# Mutating a nanobody against a Hyphomicrobiales nuclease-like protein

The target, a nuclease-like protein from Hyphomicrobiales: MILAAFLALLLATPAAAQERIHALDGDTIAVGRERIRIIGLDAPETFDARCPAEKRLGDRATAAMRQMVAQGVSIERAGAKDRYRRTLARVHFRGRDVADIMIERGLAMPYDCLAGYCPRRIDWCAKLGG

The starting nanobody, numbered sequentially along the chain: EVQLVESGGGLVQAGGSLRLSCAASGSISSILIRGWYRQAPGKQRVVVASIFGGGSTHYSNSVKGRFTISRDNAKNTVYLQMNSLKPEDTAVYYCWLFGSDGRYYWGQGTQVTVSS

Backbone model:
């Protein structure tokens, strides 16, 4: 992939190479052992998908996140963790909020927590009709 | 194989309306999402409106309140009603769908030109 070749050229710093960033799914990334829950979106699951429709869209969402991470993202940590010990953060790709990019691509929906209380996650199987 | 055929594009004055249609035919699996994206000259394509298999819709901020996506499942057709059109809406509009086979399909596009 041309993208992977560009990223390899852009990541010529040895210190950055020690902290691998990779996508776990469409709204979660890992930085070494740190898991980051991206604020602002809810993406369909891949590993824990409850129906084939959710898995199919979740796989596409994960691939899109993987592509952006491979090209380079910046992470703005909120200074808090969720109940699953994931770091809450905004993530930016080429100056744009990744949550906005994913929603514009049809790979996620807006997901806003209010005063530290989060609504139920989207039922993707019902939403997709399958 | 799924085929998508768009219609309804054209030239319209600012403030006017157009209705785009996109009929799907062929070996159609379950449709999980269908929608419209647009691409203006020299710009990236962006999703304009989506309708999910369960019936809910989503719109980009730039068209919210002016555009309406709807569907007729008996005709395998999706529509985009575009009201209060602006010169900034000038673009090629493509319909698309995401099937249960995990694949995306796109139409050939229809030109919408909004003159001042």
């Amino acid at each position: 992939m041309i993208l992977a070749a560009f990223l390899a050229l852009l990541l010529a710093t040895p210190a950055a190479a020690q902290e691998r960033i990779h996508a776990l799914d469409g709204d979660t990334i890992a930085v070494g052992r740190e898991r980051i829950r991206i604020i602002g979106l809810d993406a369909p699951e891949t590993f824990d998908a409850r129906c084939p429709a959710e898995k199919r869209l979740g796989d596409r969402a994960t691939a899109a996140m993987r592509q952006m991470v491979a090209q380079g993202v910046s992470i703005e940590r909120a200074g808090a963790k969720d109940r699953y010990r994931r770091t809450l953060a905004r993530v930016h790709f080429r100056g744009r909020d990744v949550a906005d990019i994913m929603i514009e691509r049809g790979l996620a929906m807006p997901y806003d927590c209010l005063a530290g209380y989060c609504p139920r996650r989207i039922d993707w199987c019902a939403k997709l009709g399958g | 194989e799924v085929q998508l055929v768009e219609s309804g594009g054209g030239l319209v004055q600012a403030g006017g309306s157009l209705r785009l249609s996109c009929a799907a035919s062929g070996s159609i699996s379950s449709i999980l999402i269908r929608g419209w994206y647009r691409q203006a000259p020299g710009k990236q394509r962006v999703v304009v409106a989506s309708i999910f298999g369960g019936g809910s819709t989503h719109y980009s901020n730039s068209v919210k309140g002016r555009f309406t996506i709807s569907r007729d499942n008996a005709k395998n057709t999706v529509y985009l009603q575009m009201n209060s059109l602006k010169p900034e809406d000038t673009a090629v509009y493509y319909c698309w769908l995401f099937g249960s086979d995990g694949r995306y399909y796109w139409g050939q596009g229809t030109q919408v030109t909004v003159s001042s």

Every structure and every effect on binding described here was computed, and none was measured.

1. The first candidate carried S100G in the nanobody's CDR3, where serine made a backbone hydrogen bond to R56 on a target helix. Predicted binding was essentially unchanged, and the starting design stayed as the template. Glycine made the same bond, which suggests that the serine side chain contributed little.

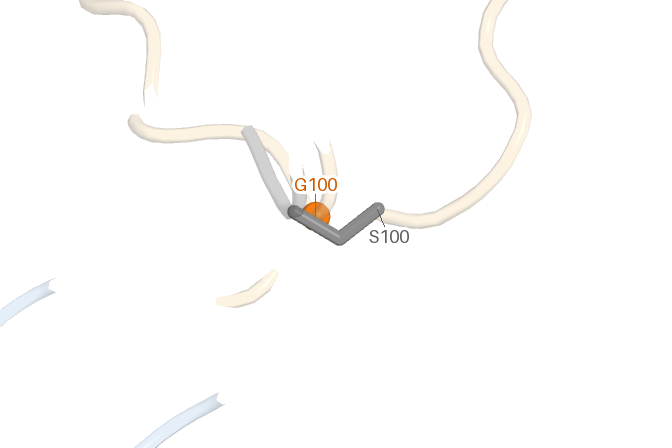
S100G, with no target residue near enough to draw; close-ups show the old side chain in gray, the new one in orange and target residues in blue. Throughout, dashed lines are the polar contacts of just the one model drawn; a bond that most other predictions lack is treated as absent in the text.

2. H58Y changed a CDR2 histidine that rested against the target's I103, M109 and P110. The modelled interaction got much stronger, and this candidate became the template. Tyrosine touched the same residues, and its larger ring probably covered this nonpolar patch better. The nanobody's framework also gained contacts: Y37 hydrogen-bonded to the backbone of target R105, and V46 met target E104.

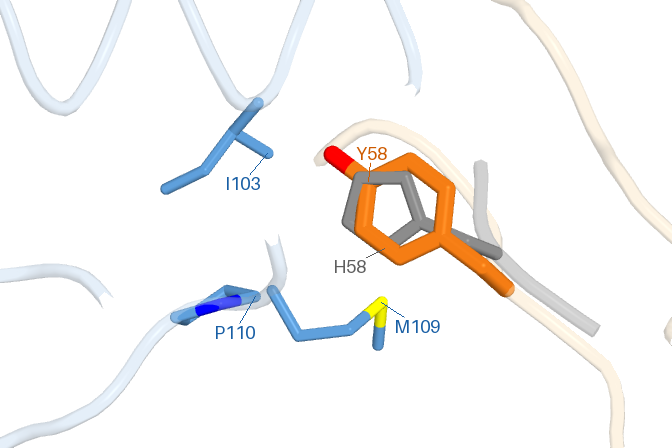
H58Y beside target residues I103, M109 and P110.

3. F52Y added a hydroxyl to the CDR2 phenylalanine lying against the target's M109 and K127. This was predicted to impair binding, so F52 stayed. Tyrosine kept the K127 contact but lost M109, and framework V47 came away from target R105. The hydroxyl may have been awkward to fit in these largely nonpolar surroundings.

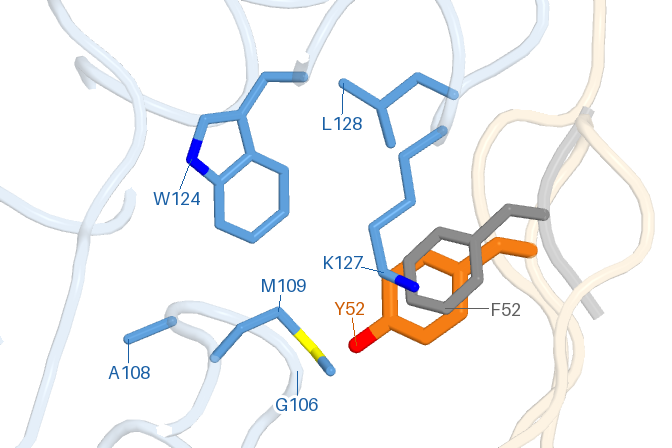
F52Y with nearby target residues, including M109, W124, K127 and L128.

4. S100V put a branched, nonpolar side chain on the CDR3 residue whose backbone bonded to target R56. The candidate was a poorer predicted binder and was set aside. The hydrogen bond survived, while the nanobody's V47 lost touch with target R105. Valine gained no contact of its own, and its branching may have constrained the loop.

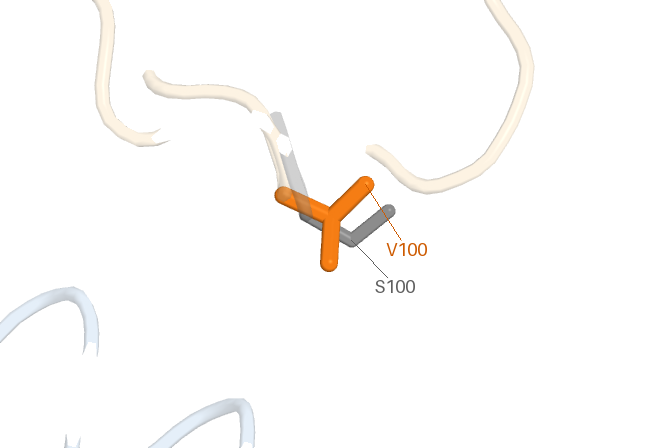
S100V, with no target residue within drawing range.

5. In CDR3, F98S replaced a phenylalanine that lay across R56, L57 and R60 of the target. The modelled interface deteriorated sharply, and the template kept F98. The serine variant could not be placed on the target with confidence. An aromatic ring can cover both a leucine and the long stems of arginines, a surface that serine was probably too small and polar to provide.

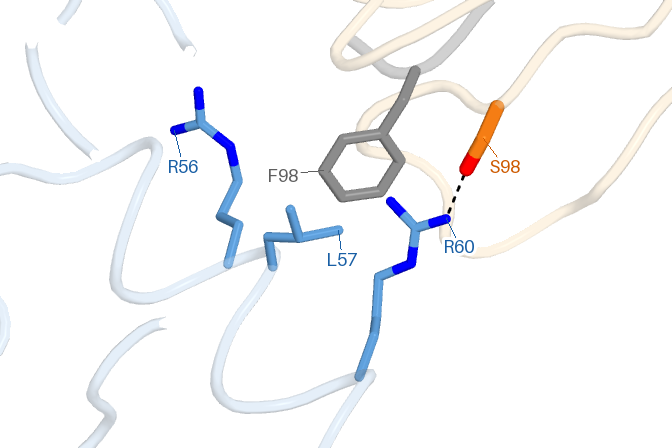
F98S facing target residues R56, L57 and R60.

6. L32A shortened the CDR1 leucine that touched A53 on the target. This candidate was predicted to bind far worse and was dropped. No reliable binding arrangement emerged. With only a methyl group on the target's alanine, the nanobody likely had to supply the reach needed to close the gap.

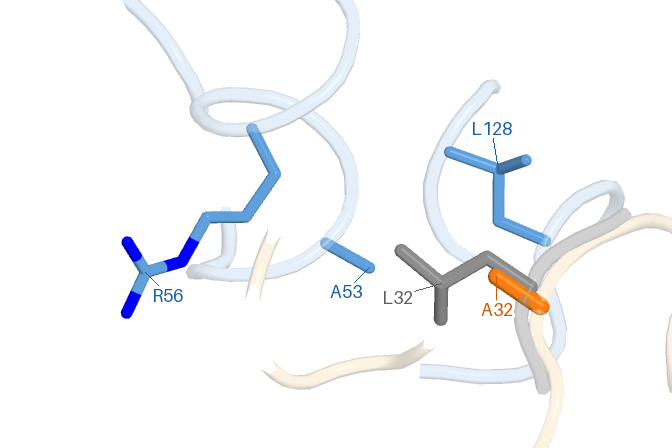
L32A overlaid on the template's pose, with target residues A53, R56 and L128.

7. G54Y introduced a large ring at a CDR2 glycine whose backbone was hydrogen-bonded to the backbone of target K127. The result was a much poorer predicted binder, and the glycine was retained. The variant's position on the target was uncertain. Bonds between backbones require a close approach, which a tyrosine could have obstructed.

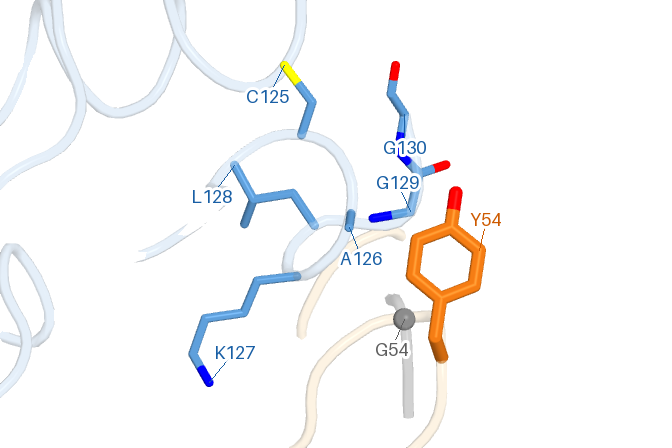
G54Y superimposed on the template's pose, alongside target residues C125 through G130.

8. G102Y altered a CDR3 glycine that made a backbone hydrogen bond to the target's R60. The modelled interaction became far weaker, leaving the template as it was. The prediction gave no dependable placement for this nanobody. Glycine allows backbone angles that other residues resist, so tyrosine may have distorted the loop or simply crowded the target helix.

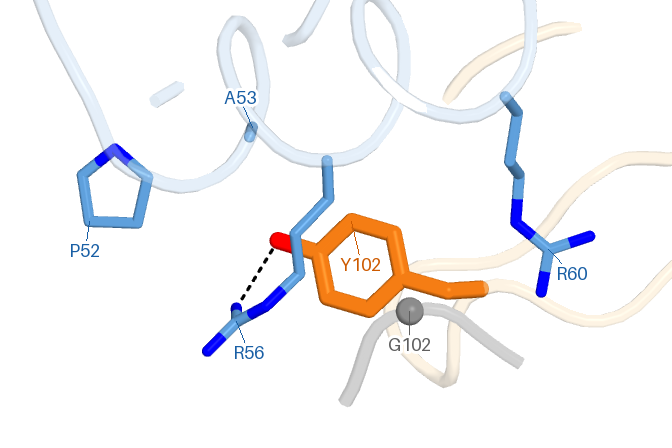
G102Y near target residues P52, A53, R56 and R60.

9. Y104Q exchanged the CDR3 tyrosine resting on target R60 for glutamine. The modelled interface improved, and the candidate became the template, now carrying both H58Y and Y104Q. Glutamine still lay against R60, while the nanobody's V47 lost its contact with target R105. A slimmer, flexible polar side chain may have suited the arginine better, though the contacts alone did not explain the gain.

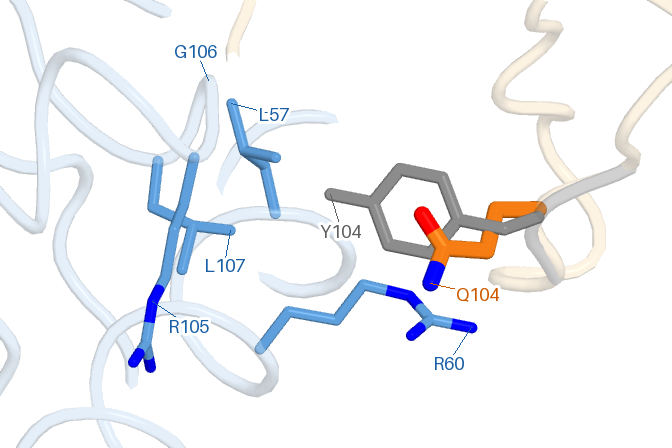
Y104Q with target residues L57, R60, R105, G106 and L107.

10. L32H placed a polar ring in CDR1, where leucine contacted the target's A53. Predicted binding stayed about level, and the template kept its leucine. Histidine held on to A53, reached target L128 and hydrogen-bonded to that residue's backbone. The cost of partly burying a polar group may have cancelled the benefit of these extra contacts.

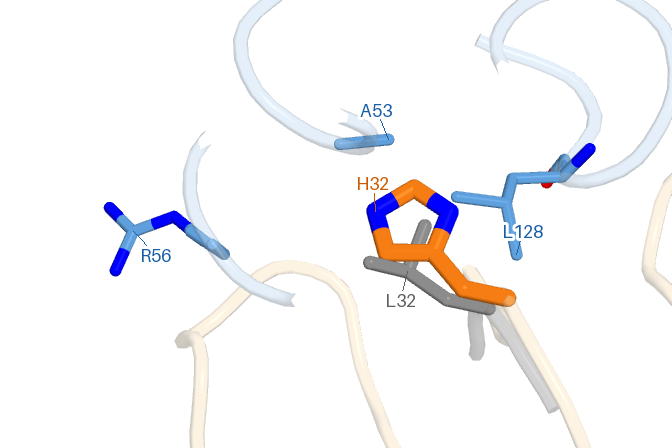
L32H among target residues A53, R56 and L128.

11. G54I put a branched aliphatic side chain on the CDR2 glycine that paired with the backbone of target K127. It was predicted to impair binding severely and was not kept. As with tyrosine, no trustworthy complex emerged. Since side chains of such different shapes gave the same result, this spot probably needed glycine's compactness or its backbone freedom.

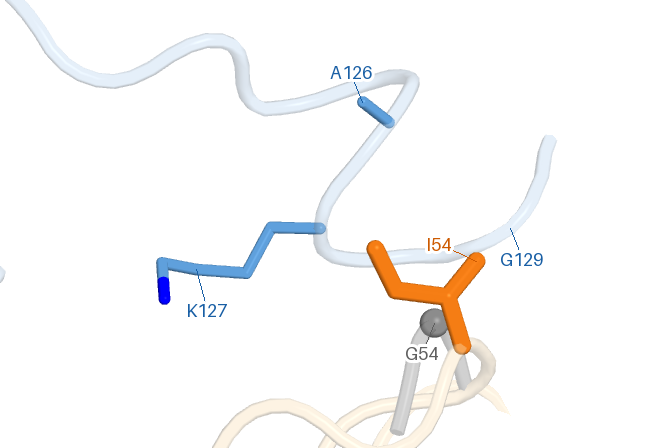
G54I next to target residues A126, K127 and G129.

12. Y58M replaced the CDR2 tyrosine, which in the current template lay against target M109. The candidate was predicted to bind much worse, so Y58 remained. Methionine also touched M109, and the contacts therefore offered little explanation. Because tyrosine outdid both histidine and methionine, a broad, rigid ring seemed to matter more than nonpolar character alone.

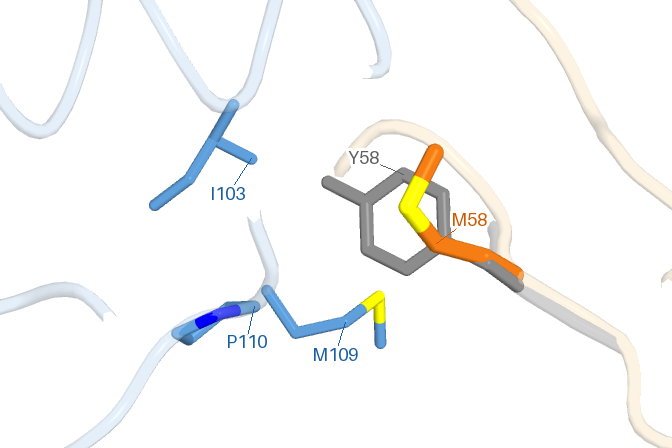
Y58M opposite target residues I103, M109 and P110.

13. S100Y brought an aromatic side chain to the CDR3 serine with the backbone bond to target R56. The modelled interaction got weaker, and serine stayed. Tyrosine preserved the bond and reached the target's P52 and A53. Elsewhere, the nanobody's L32 picked up target R56, while its Q104 lost target R60. Fitting the ring may have shifted CDR3, costing more than the new contacts repaid.

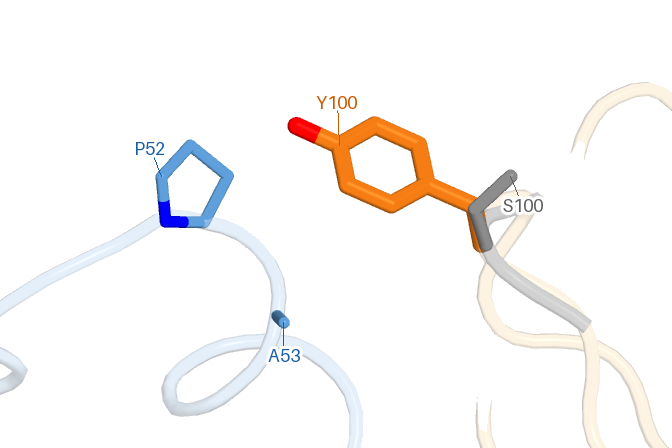
S100Y with target residues P52 and A53.

14. F52A removed the CDR2 ring that, in this template, leaned on the target's K127. The modelled interface deteriorated greatly, and the mutation was discarded. The nanobody no longer had a confidently predicted place on the target. Alanine presumably left the lysine's hydrocarbon stem uncovered. Together with the tyrosine result, this pointed to a preference for a large, wholly nonpolar side chain.

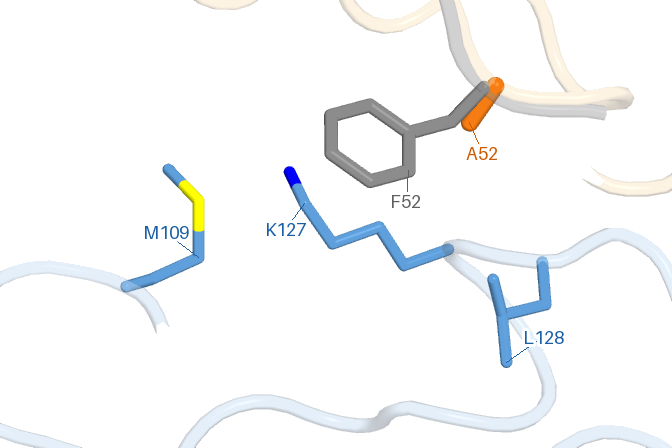
F52A laid over the template's pose, with target residues M109, K127 and L128.

15. F98V substituted a smaller hydrophobic residue for the CDR3 phenylalanine spanning target R56, L57 and R60. This made a far poorer predicted binder, and F98 was again retained. Like serine, valine yielded no convincing bound structure. Being nonpolar was evidently not enough, and the ring's length and flat face were probably needed to cover this stretch of helix.

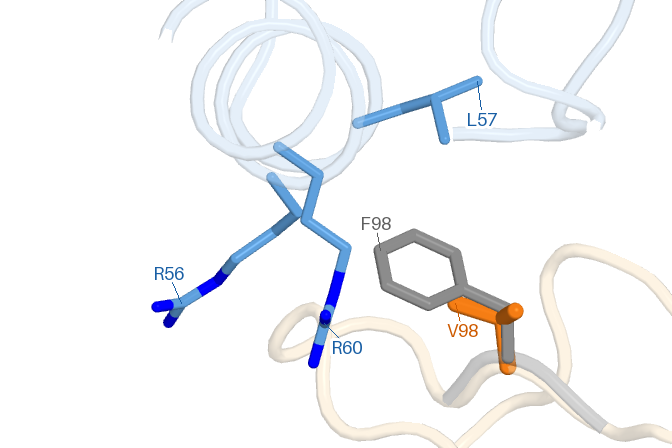
F98V overlaid on the template's pose, facing target residues R56, L57 and R60.

16. S56W swapped a CDR2 serine, hydrogen-bonded to the target's K127, for tryptophan. Predicted binding fell steeply, and the template was unchanged. The variant could not be positioned reliably. The mutation both removed a hydroxyl and added a bulky ring system, and either change could have disturbed the fit around the lysine.

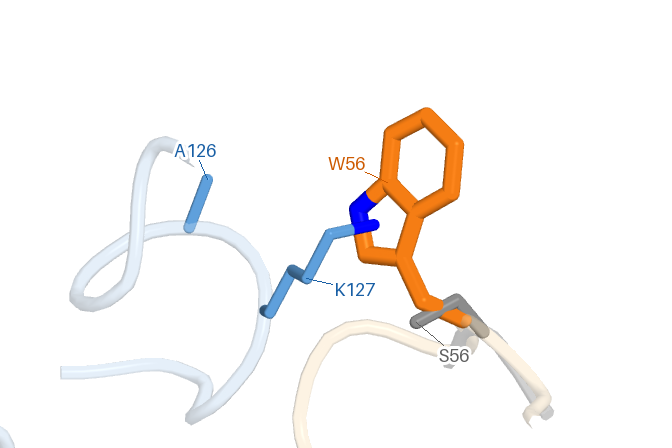
S56W beside target residues A126 and K127.

17. S100T added a methyl group to the CDR3 serine whose backbone bonded to target R56. The candidate was predicted to bind far worse and was not carried forward. The bond persisted, so the contacts did not account for the drop. Threonine branches close to the backbone, as valine does, and may have strained the loop, but why it fared worse than valine or tyrosine was unclear.

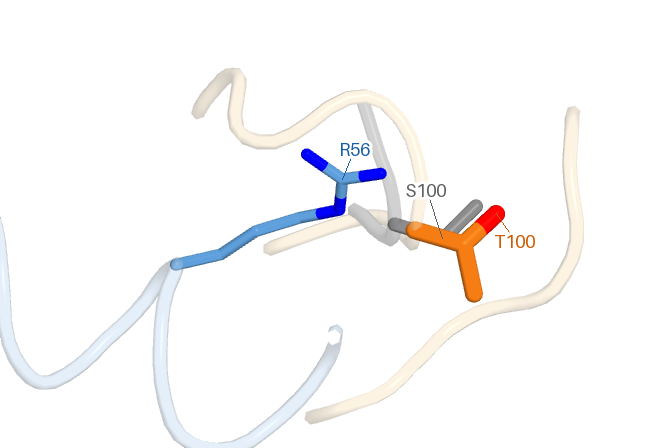
S100T with target residue R56.

18. L32M replaced the CDR1 leucine touching target A53 with an unbranched residue of similar size. The modelled interaction weakened dramatically, and leucine stayed. No confident arrangement of the complex was found. With histidine tolerated but neither alanine nor methionine, this position appeared to need a side chain with some bulk and a well-defined shape.

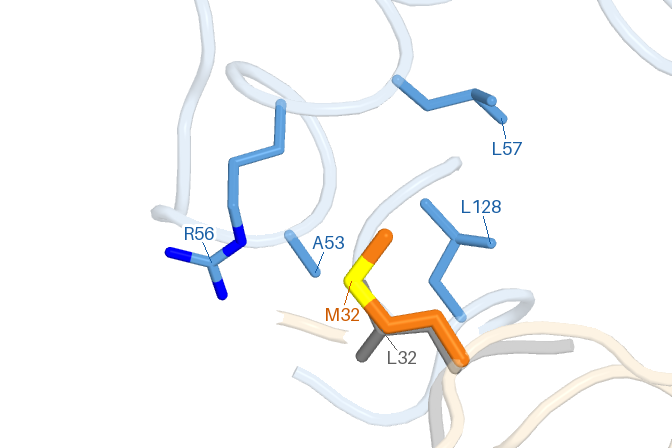
L32M surrounded by target residues A53, R56, L57 and L128.

The best design overall was candidate 9, which combined H58Y and Y104Q. It was a far better predicted binder than the starting nanobody, although confidence in its modelled interface was only moderate.

Its sequence: EVQLVESGGGLVQAGGSLRLSCAASGSISSILIRGWYRQAPGKQRVVVASIFGGGSTYYSNSVKGRFTISRDNAKNTVYLQMNSLKPEDTAVYYCWLFGSDGRQYWGQGTQVTVSS

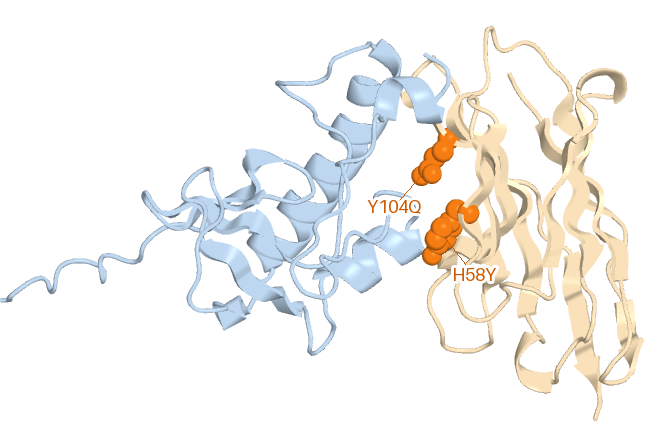
The whole final complex, with the target in pale blue, the nanobody in pale orange and the side chains that differ from the start as orange spheres.

Against this target, the predictions favored large rings at nanobody positions 98, 52 and 58. F98 covered the helical face formed by the target's R56, L57 and R60, F52 lay along target K127, and Y58 sat on target M109. Position 32 did best with leucine or histidine against target A53, and position 104 preferred glutamine to tyrosine beside target R60. The nanobody's I33 against target L57 and L128, and its framework residues Y37, V46 and V47 against target E104 and R105, completed the interface but were never mutated.

Around these contacts, the predictions favored small residues that allowed a close approach. That meant glycine at nanobody position 54 and serine at 56, both hydrogen-bonding to target K127, serine or glycine at 100 for the backbone bond to target R56, and glycine at 102. The changes to avoid were adding bulk or branching at those small positions, giving up the rings at 52, 58 or 98, adding a hydroxyl to F52, and putting alanine or methionine at 32. Extra contacts alone did not ensure better predicted binding, and a side chain's shape appeared to count as much as its chemistry.